# A minibinder at the strands and loop of a putative zinc protease

Target, a putative ATP-dependent zinc protease domain-containing protein: MGKVVVGWREWASLPELGIDAIKMKVDTGARTSAIHAFEVEPFERDGVEWVRFSLHPIQDQPQVTVCEAPVLDRRVVTDSGGHKEERPVILTLINLGGRQWPIEITLTDRENMKFRMLLGRTAMTEIVVEPTESFLLGGDRDNP

Starting binder, 76 residues: QDLLILYEFTRLQKEAAKRGIKNFKSSPVYKELKKEYKKEYGKDFSGSLKDFFKEMKAFFKKSPKLQAIAEKFLSQ

The site lay mostly on the target's strands. Binder helix 1 ran from target Pro102 and Ile103, past Leu91 and Leu72, to Pro70 and Trp50, with its Tyr7 reaching Glu16 on a target helix. Binder helices 2 and 4 met the target around Val48 and the loop holding Asp46 and Gly47. Every structure and binding outcome here was computed, and none was measured in an experiment.

## Around the target's Asp46 and Pro70

The first trial mutated lysine 22 to glycine and phenylalanine 24 to leucine, and predicted binding was reduced. In binder helix 2, Lys22 had grazed target Asp46, and Phe24 had formed a backbone hydrogen bond with it. The variant could not be placed reliably on the target. Glycine may have loosened the helix, but the two mutations were not tested separately.

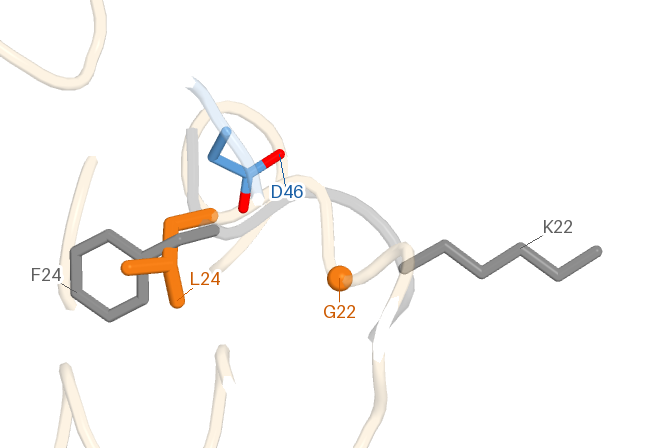
Lysine 22 to glycine and phenylalanine 24 to leucine, overlaid on the earlier pose near target Asp46, with old side chains gray, new ones orange and target residues blue. The close-ups each come from a single predicted structure, whose polar contacts are dashed; some don't hold up in repeat predictions, and the text doesn't count them.

Changing glutamine 13 to glutamate and phenylalanine 24 to methionine gave a variant that underperformed in silico. Binder Gln13 had rested against target Trp50 and Pro70, and the new binding mode was uncertain. A charge may have suited that nonpolar surface poorly, although losing the Phe24 ring could also have mattered.

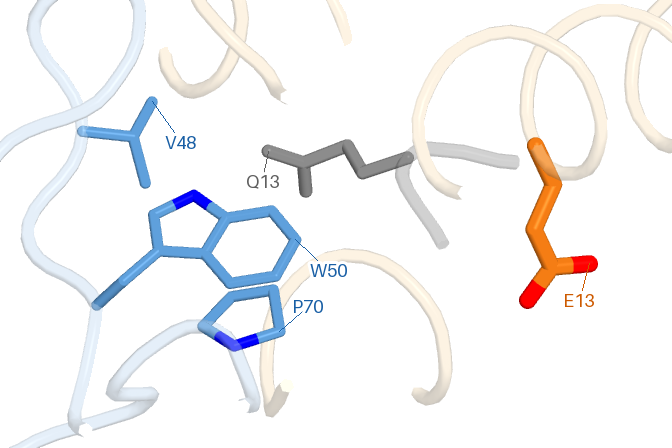
Glutamine 13 to glutamate, overlaid on the earlier pose beside target Val48, Trp50 and Pro70.

## Binder helices 3 and 1

Leucine 33 to phenylalanine was expected to enhance affinity, and the variant became the working design. Neither side chain, in binder helix 3, touched the target consistently, yet the interface shifted. Binder Leu3 gained target Glu104, Gln13 gained Val48, and Lys14 gained Trp50. Meanwhile, binder Thr10 left Pro70, Lys14 left Ala69, and Phe24 lost its hydrogen bond. The larger ring perhaps altered how the binder's helices sat together.

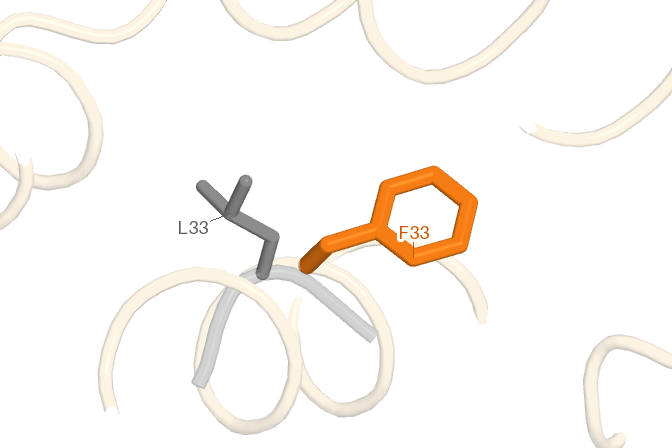
Leucine 33 to phenylalanine, with the old binder overlaid on the new pose and no target residue close enough to draw.

With glutamate 8 mutated to glutamine, predicted binding was essentially unchanged, so Glu8 stayed. This helix 1 position had no lasting target contact in either form, which probably explains why removing its charge mattered little.

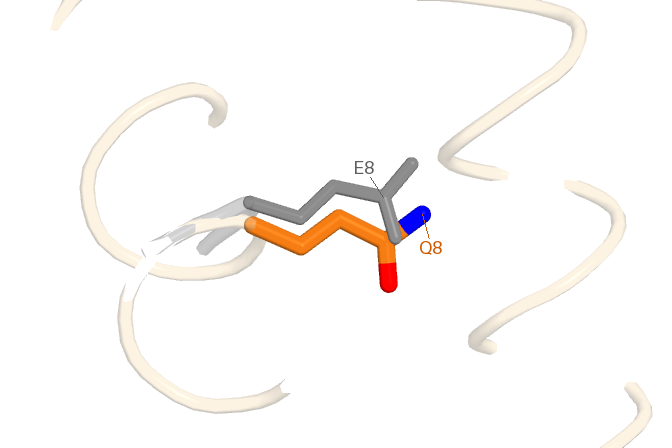
Glutamate 8 to glutamine, with no target residue near enough to show.

The next trial paired tyrosine 7 to arginine with phenylalanine 53 to leucine, and was predicted to diminish binding sharply. Binder Tyr7 had hydrogen-bonded to target Glu16 while lying against Leu91, Thr92, Leu93 and Pro102. Binder Phe53, in helix 4, had touched Val48. No dependable pose emerged. Arginine could in principle pair with Glu16, but it is a poor substitute for a ring among nonpolar residues. The loss could not be assigned to either mutation alone.

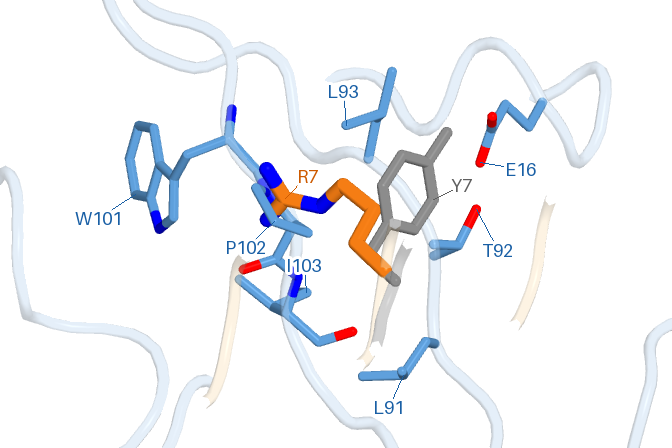
Tyrosine 7 to arginine, overlaid on the earlier pose among target Glu16, Leu91, Leu93 and Pro102.

## Binder helix 4 and the target loop

When leucine 49 was changed to aspartate, the variant outperformed the working design in silico by a wide margin and replaced it. Binder Leu49 had by then been leaning on target Asp46. Asp49 only brushed Asp46 and Gly47, and binder Lys14 lost Trp50. These contacts did not explain the gain, especially as neighboring acids normally repel. A short polar side chain may simply have fitted better beside the loop.

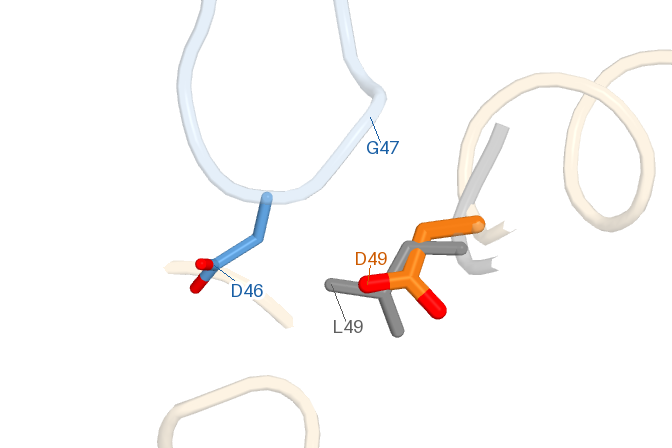
Leucine 49 to aspartate, next to target Asp46 and Gly47.

Aspartate 49 to arginine was expected to reduce affinity greatly, and Asp49 was kept. Although opposite in charge to target Asp46, binder Arg49 formed no stable contact with the target. Binder Lys14 regained Trp50, but Lys57 lost a hydrogen bond to the backbone of target Leu72. Opposite charges help mainly when the geometry brings them together, and here it apparently did not.

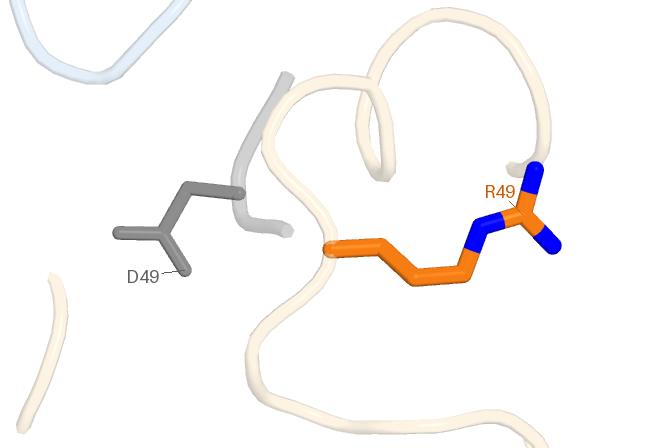
Aspartate 49 to arginine, with the old binder overlaid on the new pose and no target residue within drawing range.

## Helix 1 at the target's Glu16 and Trp50

Mutating tyrosine 7 to asparagine left predicted binding much reduced. The tyrosine had bridged target Glu16 and the patch of Leu91, Leu93 and Pro102, whereas the variant had no well-defined position on the target. Asparagine can form hydrogen bonds, but it was probably too short and polar to span this surface.

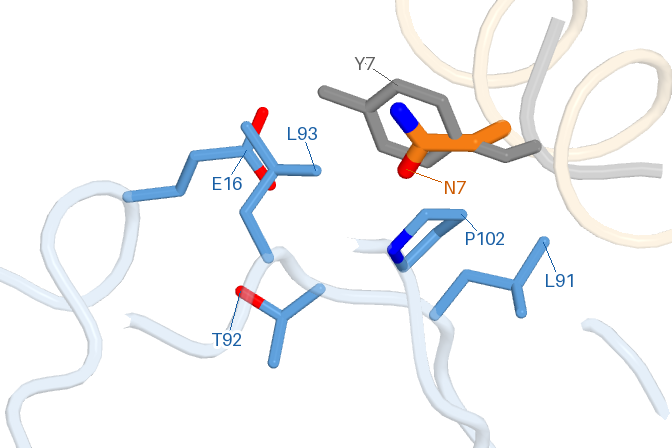
Tyrosine 7 to asparagine, with target Glu16, Leu91, Thr92, Leu93 and Pro102.

Alanine 17 to leucine underperformed badly in silico. Binder Ala17 had sat against target Trp50, and Leu17 reached Asp46 and Val48 as well. However, binder Gln13 lost Pro70 and Ile21 lost Asp46. The extra bulk seemed to push neighboring residues off the target, so more contact at one position did not make a better interface.

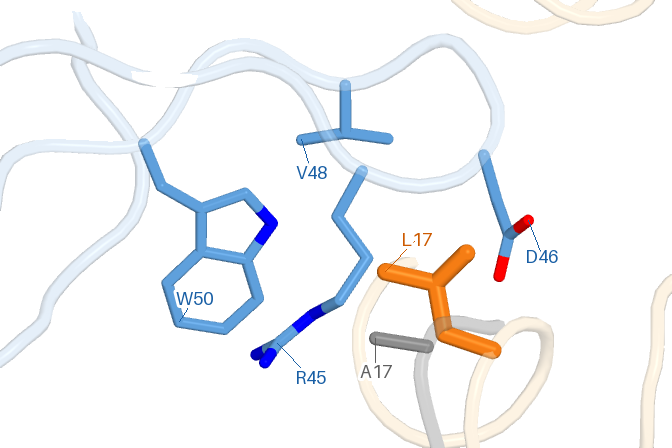
Alanine 17 to leucine, beside target Arg45, Asp46, Val48 and Trp50.

Alanine 17 to arginine, combined with phenylalanine 53 to valine, was predicted to diminish binding severely. The original binder residues had touched target Trp50 and Val48, respectively, and the variant's placement was unreliable. Crowding at position 17 would fit the leucine result, but the smaller residue at 53 may also have contributed.

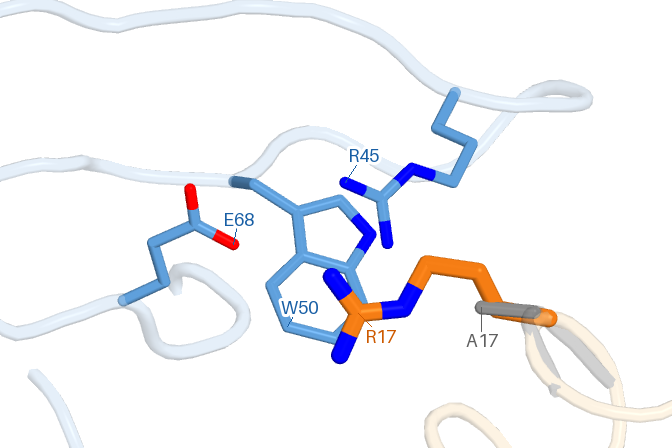
Alanine 17 to arginine, overlaid on the earlier pose near target Arg45, Trp50 and Glu68.

## The target's Pro102, Val48 and Pro70

Leucine 4 to glutamate and phenylalanine 53 to tryptophan were introduced together, and predicted binding was improved. Both were carried into the working design. Binder Glu4 touched target Pro102, as leucine had. Trp53 kept the Val48 contact, extended to Gly47 and hydrogen-bonded to the backbone of Asp46, an option that tryptophan's ring NH offers and phenylalanine lacks. Binder Asp49 also settled against Asp46 despite their like charges. The new contacts suggested a role for tryptophan, but no trial isolated it.

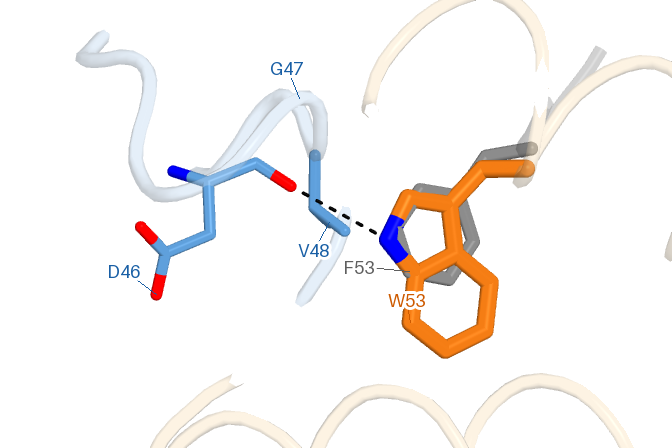
Phenylalanine 53 to tryptophan, alongside target Asp46, Gly47 and Val48.

A variant carrying glutamate 4 to isoleucine and glutamine 13 to phenylalanine underperformed in silico. Both binder positions kept their target partners, Pro102 for residue 4 and Val48 and Pro70 for residue 13. Elsewhere, binder Leu6 lost Leu72 and Trp53 lost Gly47. The rigid ring may have nudged the binder out of place, though isoleucine could have shared responsibility.

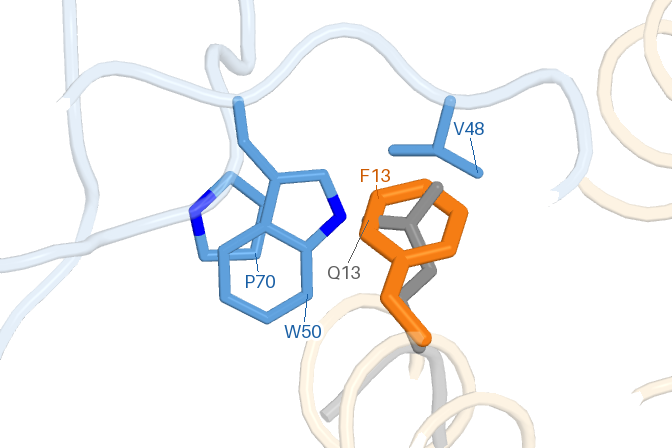
Glutamine 13 to phenylalanine, near target Val48, Trp50 and Pro70.

Glutamine 13 to leucine made no appreciable difference to predicted binding and was not adopted. Leucine met target Val48 and Pro70 just as glutamine had, and binder Thr10 picked up Leu91. A medium-sized neutral side chain appeared sufficient, whether polar or not.

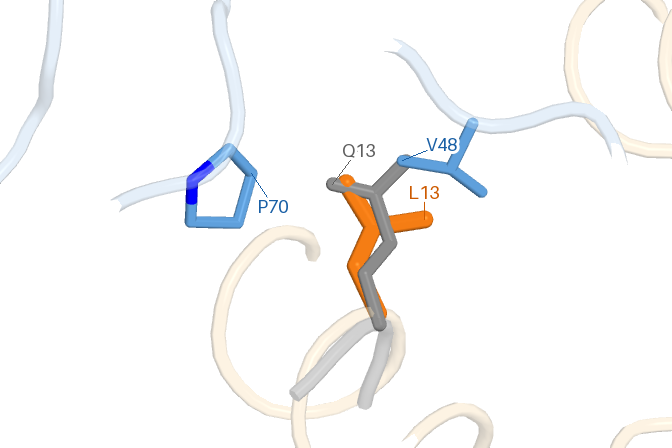
Glutamine 13 to leucine, beside target Val48 and Pro70.

## The first turns of helix 1

Tyrosine 7 to threonine was expected to reduce affinity substantially. Threonine retained target Pro102 but lost Leu91, Thr92, Leu93 and the hydrogen bond to Glu16. It has a hydroxyl, as tyrosine does, but evidently could not deliver it that far or cover the surface along the way.

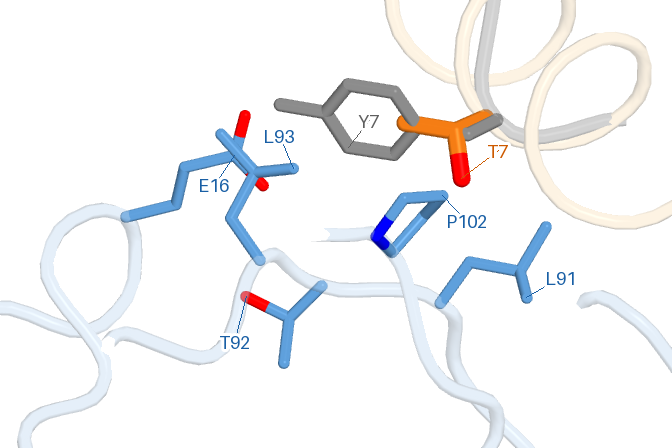
Tyrosine 7 to threonine, with target Glu16, Leu91, Thr92, Leu93 and Pro102.

After leucine 6 was mutated to glutamate, predicted binding was about the same, and Leu6 remained. The leucine had rested on target Leu72. Glutamate only skimmed Leu72 and Leu91, while binder Thr10 gained Leu91. The original hydrophobic contact was either of modest value or offset by the new one.

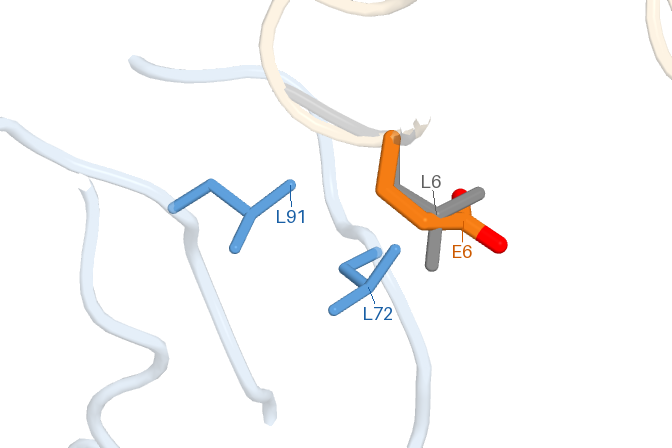
Leucine 6 to glutamate, near target Leu72 and Leu91.

Glutamate 4 to asparagine also left predicted binding effectively unchanged, so Glu4 was retained. Asparagine still touched target Pro102, and binder Thr10 again reached Leu91. The negative charge at position 4 therefore seemed dispensable.

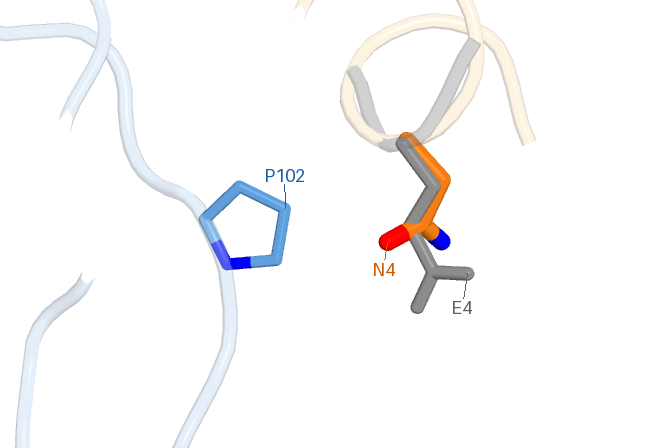
Glutamate 4 to asparagine, next to target Pro102.

## The whole interface

The best design combined leucine 4 to glutamate, leucine 33 to phenylalanine, leucine 49 to aspartate and phenylalanine 53 to tryptophan. It far outperformed the starting binder in silico, and its interface was predicted with confidence.

Final binder: QDLEILYEFTRLQKEAAKRGIKNFKSSPVYKEFKKEYKKEYGKDFSGSDKDFWKEMKAFFKKSPKLQAIAEKFLSQ

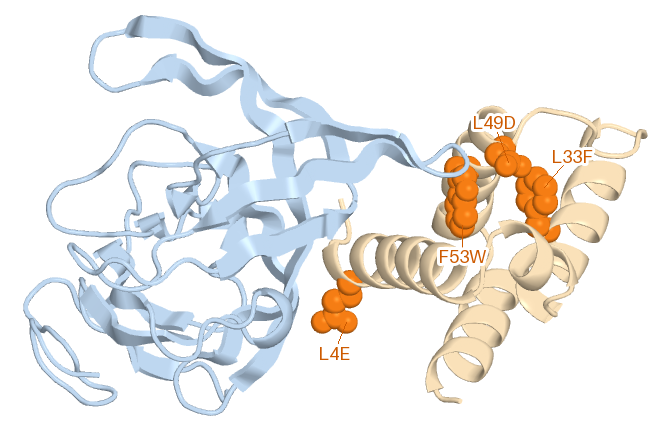
The final complex, with the target pale blue, the binder pale orange and side chains that differ from the start as orange spheres.

The predictions favored tyrosine at binder position 7, with its ring across target Leu91, Leu93 and Pro102 and a hydrogen bond to Glu16. They also favored small alanine at 17 against target Trp50, and a medium-sized neutral residue at 13 over Val48 and Pro70.

At the target's Asp46 loop, the preferred binder residues were aspartate at 49 and tryptophan at 53, the latter reaching the loop backbone, although it was tested only alongside Glu4. Phenylalanine was favored at 33, apparently through an indirect effect. Binder positions 4, 6 and 8 each tolerated a substitution that changed their charge.

The predictions argued against short side chains at 7, added bulk at 17, and arginine at 49, however attractive the nearby acid made it look. Arginine at 7, glutamate or phenylalanine at 13, smaller residues at 53 and changes at 22 or 24 were also disfavored, but only as parts of paired mutations.